Client: How does a small protein grip a site made largely of greasy, aromatic loops, with few charges to pair with? My target is a GyrI-like small molecule binding domain-containing protein.

Target sequence: MKEDETFCCKRFDVKKWDKKKVTWKNKLFVKDTVLAFFHIPLNFGSVVKSNMKKLKDANAIPKDSMILSDEKSMFYSNLYITTKKAIPKAKDVRVSGTFLTKVFEGPYKNIGKWIKEMEEYVKLEKKELKQMYFYYPYCPKCAKKYGNNYIVIFAEI

Starting minibinder: MIPLSIREMRKAALSESFDREVREALSAKDFSERVRRALLNMAARFKDLAEQGASDDELLEKMAQWPGDYLGPEVYEELREMYGQ

Predicted structure:
């Protein structure tokens, strides 16, 4: 049975990710890069579309597909797209670490506030923040269609 | 982080590292010519306006306009939906 071609349209399960502790050991991703202008992505849609086609063609789309962004630079971000296997025409990476995760609901313009809230949450959990990744369960069209928008912040501890 | 104020953008554009940071981003992979030109043109024009002392309102207007102008209406609509505008 084939996976759905776009995972950003599936209904999001808040309880799976809200206030959770996740440990990865060599979790496999396809890594790609999106250009940005002051953190405003310029080619996000085309980069995701291209990579999802490669994964689909290789039958590599996992059941729990995710797209994560590191957002460390104002002129580019790295995307990490989960995959079942390495794909010859893509760059694969493996990520290990322990993460606290928290779900935030609302428009993306609140993300600065949510980052500060996540920093406070990590502090309350008596952990030291190493870095953050941002998981966007819905694309803009799906967020509008469902009437909700979410982000999951993965705080590496 | 993701949200930058126009004041923060202006400070970045006037910094000595601005051109290097743009070039580093363009070197991250072999991007399409259209997207490469979009970033280069927007960065150069923003820097020129900042150096000329353009007002915050003018810079904000260009930030709202340029992604659509350089990349097309579909990109502009995607950005508007993503940021709630």

Consultant: Such surfaces generally call for side chains that shut out water by fitting closely. Here the binder's helices lie against target L35, F37, F38, L42 and F75. Every structure and binding outcome we discuss is computed, and none is measured. Swaps always name binder residues, and each mutant is compared with the baseline, the best design so far.

Client: Binder F46, in helix 3, rests on target F37 and F38, and M82, in helix 5, on target Y108. After F46Y/M82I, is binding more or less avid?

Consultant: Far less avid, the prediction suggests. No reliable bound arrangement emerges. Burying a hydroxyl among phenyl rings could be costly, but either swap may be responsible.

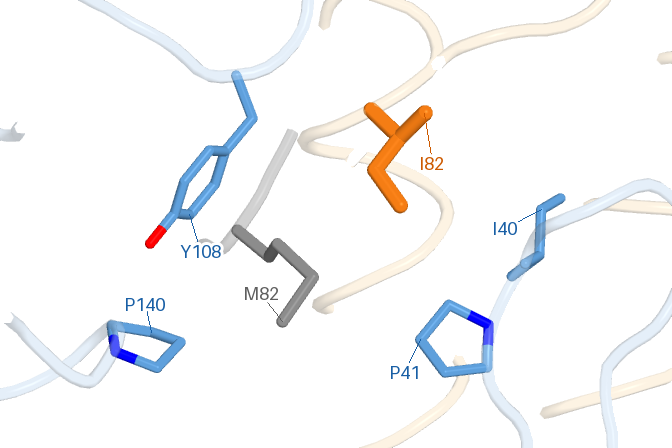
M82I overlaid on the earlier pose near target P41 and Y108, with the old side chain gray, the new orange and target residues blue. Throughout, dashed lines are the polar contacts of just the one model drawn; the discussion ignores those that don't recur across predictions.

Client: In helix 4, M63 touches target F37 and F38, while Y70 has no lasting partner. Does M63K/Y70F make the binder less sticky?

Consultant: Yes, less sticky in the model. K63 only grazes target I40, F70 stays unengaged, and binder L39 loses target F37. A charged amine probably suits this oily patch poorly.

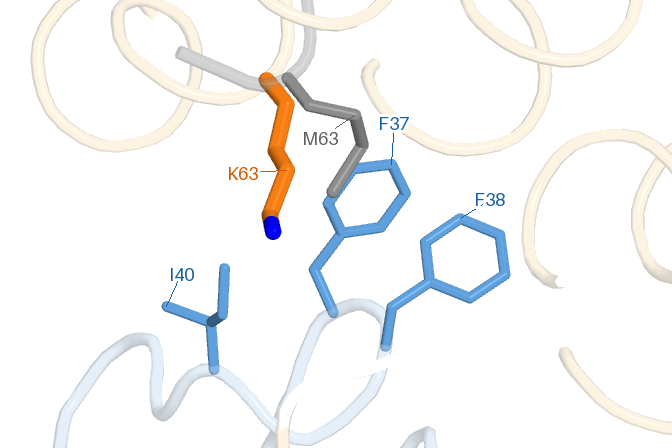
M63K beside target F37, F38 and I40.

Client: P3, in the opening loop, touches target I111 and G112, and A28, in helix 2, target T33. Is P3W/A28V an improvement?

Consultant: Yes, a predicted improvement, and it becomes the baseline. W3 lies against target H39 and I111 and hydrogen-bonds to the backbone of Y108. V28 keeps target T33 and adds Y76. Both plausibly bury more surface, though their shares are unknown.

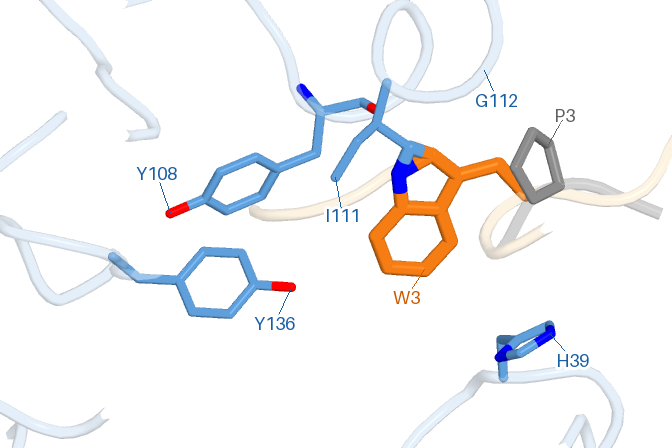
P3W beside target H39, Y108 and I111.

Client: M9, in helix 1, meets target F38, as F46 does along with F37. Is M9W/F46V a stronger or weaker binder?

Consultant: Much weaker, as modelled. Both new residues keep the same partners, but the binder sits differently. The contacts alone don't explain the loss; the altered shapes may fit poorly.

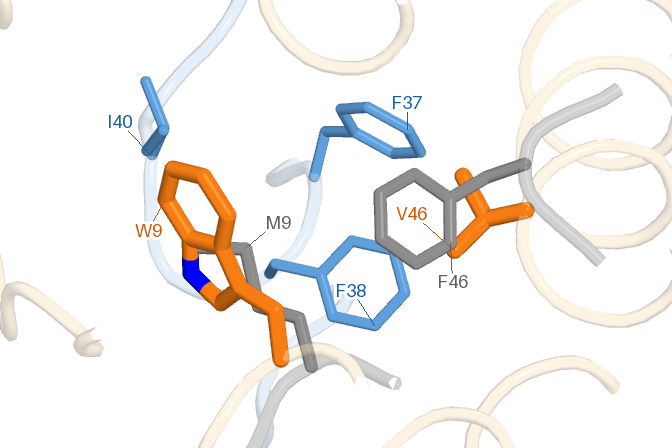
M9W/F46V beside target F37, F38 and I40.

Client: In helix 2, E21 touches target F75, and A25 both F75 and Y76. What would you expect E21F/A25W to do to binding?

Consultant: Probably weaken it greatly. The prediction finds no convincing complex. Aromatic partners might seem natural here, but an alanine already in contact may leave no room for tryptophan.

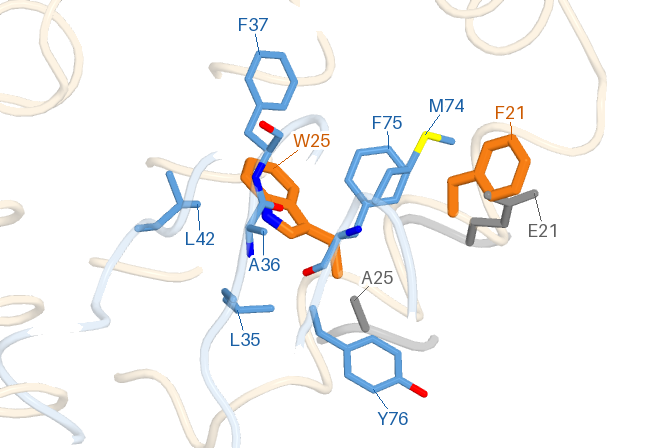
E21F/A25W overlaid on the earlier pose near target F75 and Y76.

Client: L39, in helix 3, reaches target L35, F37, L42 and F75, while M9 meets F38. After M9A/L39I, is binding more or less avid?

Consultant: Far less avid, by prediction. A9 still touches target F38, but I39 keeps only L35. Isoleucine branches nearer the backbone than leucine and may not fill the same hollow, though shortening M9 could also matter.

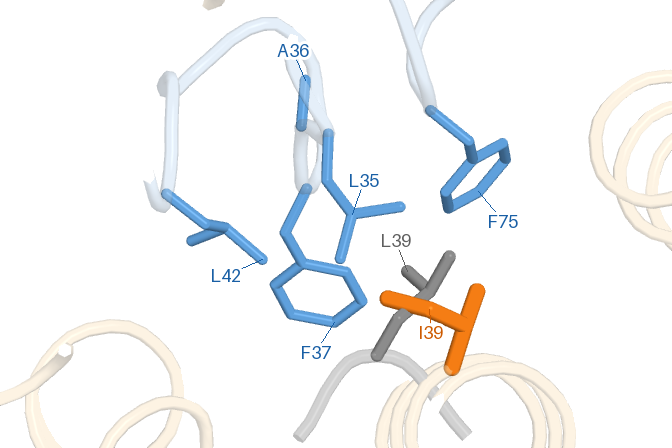
L39I beside target L35, F37, L42 and F75.

Client: Loop residue K29 forms a salt bridge with target D32 and a hydrogen bond to the T33 backbone. M42, in helix 3, touches target F37 and L42. Is K29L/M42F less sticky?

Consultant: Yes, much less sticky in the model. L29 rests on target T33 and L35, F42 keeps only F37, and the binder moves. Leucine cannot make lysine's polar bonds, and a rigid ring may crowd the interface; either could account for it.

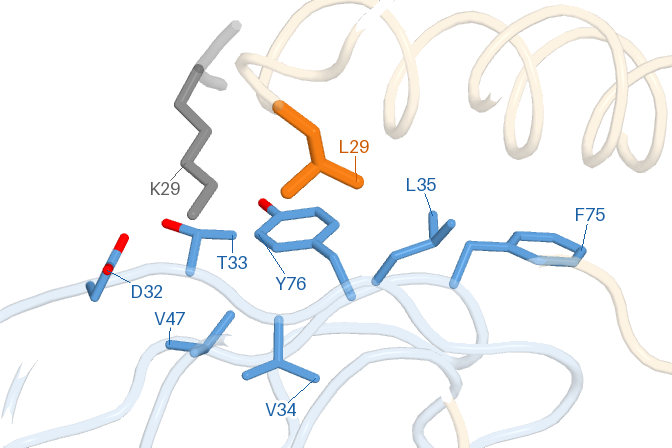
K29L beside target D32, T33 and L35.

Client: W3 engages target H39, Y108 and I111, and loop residue F31 covers target T33, V34 and L35. Is W3P/F31D an improvement?

Consultant: No, it is predicted to be on par, so the baseline stays. P3 only brushes the target and D31 has no stable partner. Binder M1 gains target Y108 and binder E24 hydrogen-bonds to target Y76, perhaps compensating. Neither ring appears indispensable.

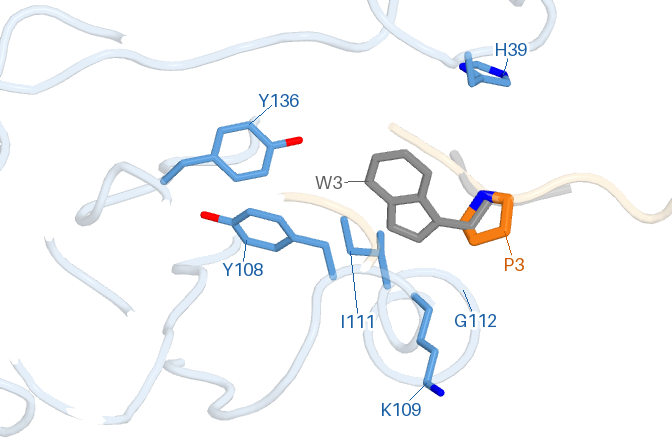
W3P beside target H39, Y108 and I111.

Client: I2, in the opening loop, touches target H39, E71, I111, I115 and F134. L39 sits among target L35, F37, L42 and F75. Is I2Y/L39F stronger or weaker?

Consultant: Neither, about level in the prediction, and it is not kept. The binder repositions, with Y2 hydrogen-bonding to the target backbone at F38, H39 and K109. F39 retains all its partners except target F37. Gains and losses may cancel.

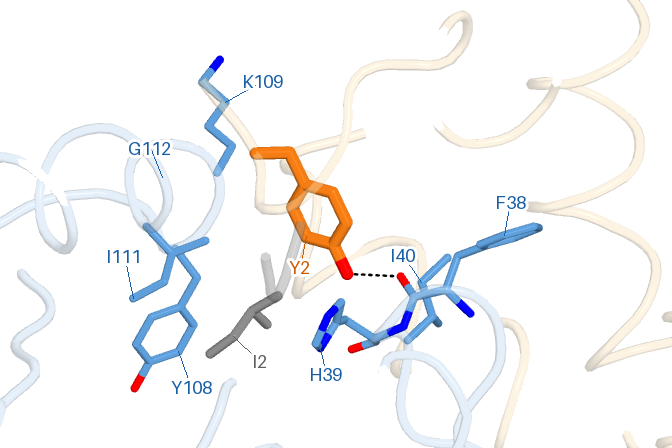
I2Y near target F38, H39 and K109, with the old binder overlaid on the new pose.

Client: In helix 2, F18 contacts target F38, M74 and F75, and L26 contacts target L35. What should F18L/L26P do to binding?

Consultant: Probably weaken it sharply, as no dependable pose is predicted. Proline lacks the backbone NH that a helix uses for hydrogen bonding, so it may distort helix 2, on top of any cost of losing the ring.

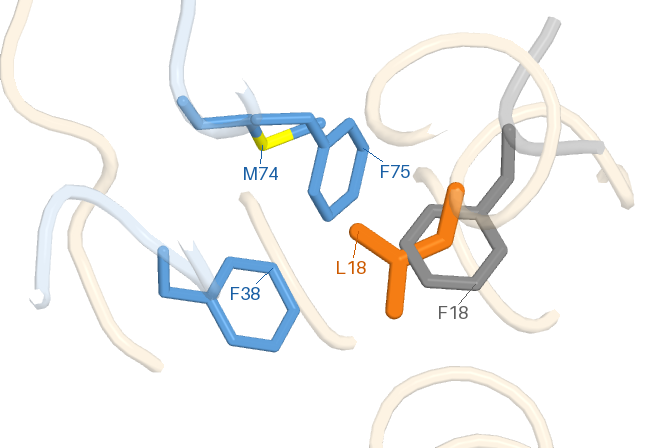
F18L overlaid on the earlier pose near target F38, M74 and F75.

Client: F18D/E81D changes that same ring, plus a helix 5 glutamate that skims target P140 and K141. Is binding more or less avid?

Consultant: Less avid, the model suggests. D18 scarcely reaches target F38, M74 and F75, and D81 remains marginal. A short carboxylate is probably a poor substitute for a ring among nonpolar neighbours.

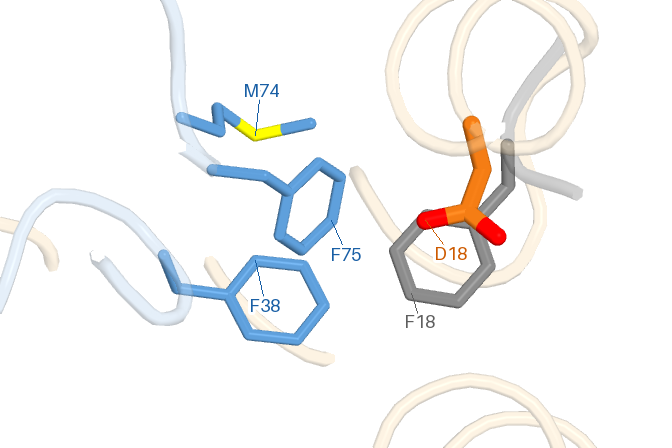
F18D beside target F38, M74 and F75.

Client: M9 and F46 share target F38, and F46 also meets F37. Is M9L/F46L less sticky?

Consultant: Yes, far less sticky by prediction. Both leucines touch target F38, but L46 misses F37, and the binder slips, losing contacts with target T33 and F75. Greasiness alone seems insufficient; shape probably counts too.

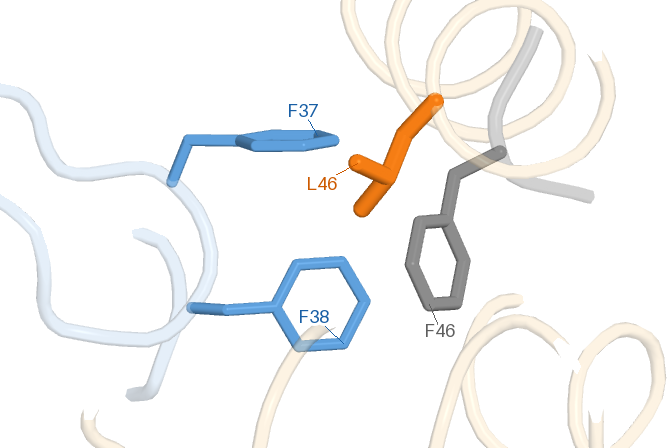
F46L beside target F37 and F38.

Client: With F18 on target F38, M74 and F75, and F31 on target T33, V34 and L35, is F18S/F31Y an improvement?

Consultant: No, a predicted step backward. S18 only just reaches target F75, and Y31 keeps L35 alone. Since an earlier mutant tolerated losing F31, the missing ring at 18 is my main suspect.

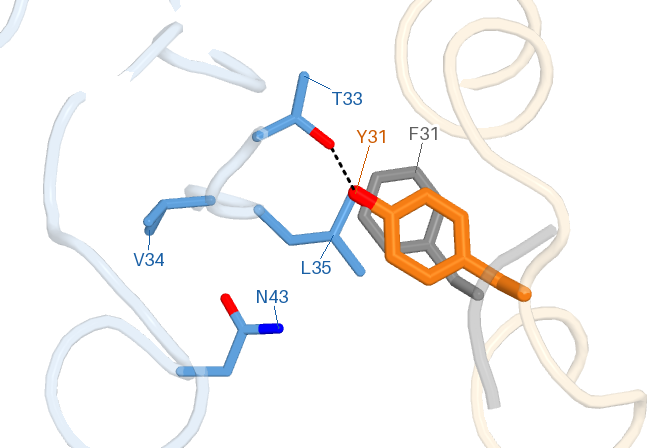
F31Y beside target T33, V34 and L35.

Client: F18 and A25 both touch target F75, and A25 also Y76. Is F18P/A25M stronger or weaker?

Consultant: Much weaker, as computed, with no credible docking. Proline removes the aromatic contact and may disturb the helix, while methionine may overfill alanine's space.

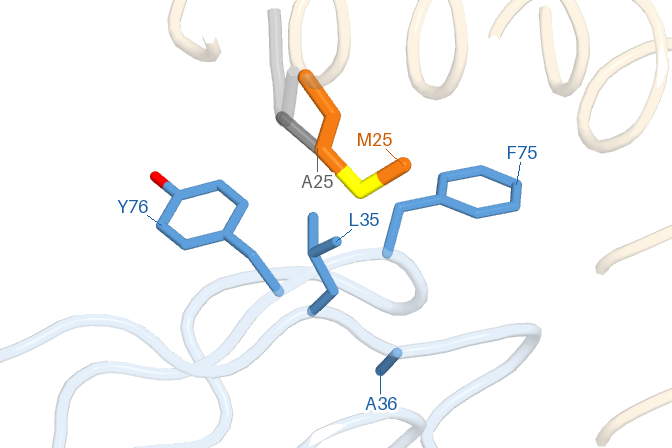
A25M overlaid on the earlier pose near target F75 and Y76.

Client: M42 touches target F37 and L42, while P67, in helix 4, has no consistent partner. What would you expect from M42I/P67L?

Consultant: Probably stronger binding, and this becomes the baseline. I42 keeps target F37, L67 reaches F37 and I40, and binder V35 and Y70 pick up target L42. Leucine may fill a gap and steady helix 4, though the swaps cannot be judged separately.

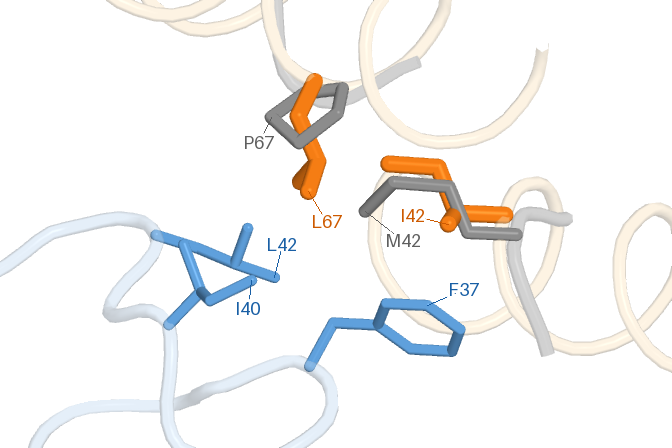
M42I/P67L beside target F37, I40 and L42.

Client: L67 now lies on target F37 and I40, and Y83, in helix 5, makes no lasting contact. After L67F/Y83E, is binding more or less avid?

Consultant: Far less avid, the prediction suggests. F67 keeps only target F37, and the binder settles differently, with E83 touching target N43 and hydrogen-bonding to S46. The ring may be too bulky, or the new charge may favor the displaced arrangement.

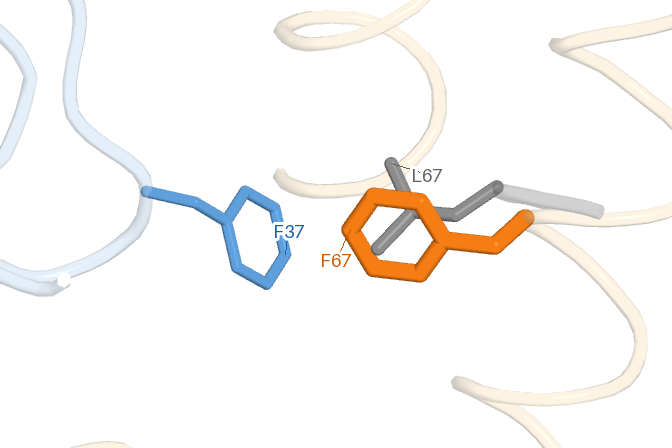
L67F near target F37, with the old binder overlaid on the new pose.

Client: M9 meets target F38, and A25 target F75 and Y76. Is M9V/A25L less sticky?

Consultant: Yes, much less sticky as modelled. V9 adds target I40 and L25 keeps its partners, but the binder shifts, and its W3 and L4 lose contacts. As with tryptophan and methionine, extra bulk at 25 may push the surfaces apart.

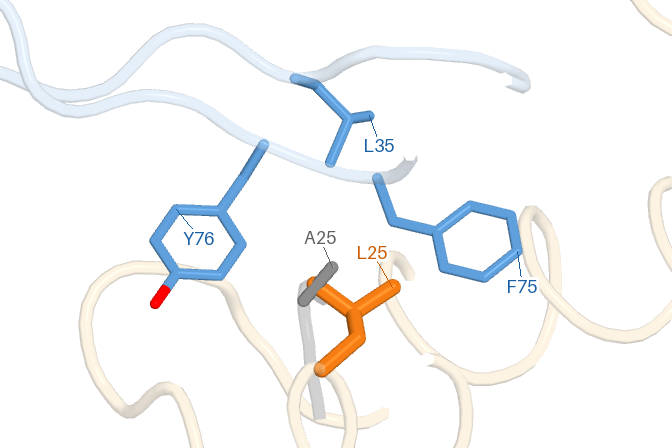
A25L beside target L35, F75 and Y76.

Client: Which design comes out best overall?

Consultant: The one carrying P3W/A28V/M42I/P67L, predicted to bind far better than the start, with a confidently modelled interface.

Its sequence: MIWLSIREMRKAALSESFDREVREALSVKDFSERVRRALLNIAARFKDLAEQGASDDELLEKMAQWLGDYLGPEVYEELREMYGQ

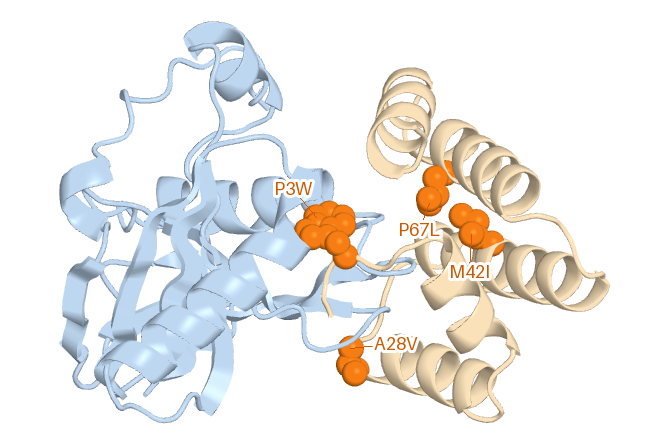
The final complex, with the target pale blue, the binder pale orange and the side chains changed from the start as orange spheres.

Client: So what does this target want from a binder?

Consultant: The predictions favor closely fitted nonpolar side chains. Target F37 and F38 are covered by binder M9, I42, F46, M63 and L67. Binder F18 bridges target F38 and F75, and binder L39 fills the space among target L35, F37, L42 and F75. They favor phenylalanine at binder positions 18 and 46, methionine at 9 and 63, leucine at 39 and 67, and a small alanine at 25. Toward the edge, binder V28 reaches target Y76 and binder K29 pairs with target D32, while binder positions 2, 3 and 31 look more forgiving.

They disfavor charged or small polar residues at binder 18 and a charge at 63, bulk at 25, proline in helix 2, and casual exchanges of one greasy shape for another. Because every mutant carries paired swaps, each single-position preference remains an inference.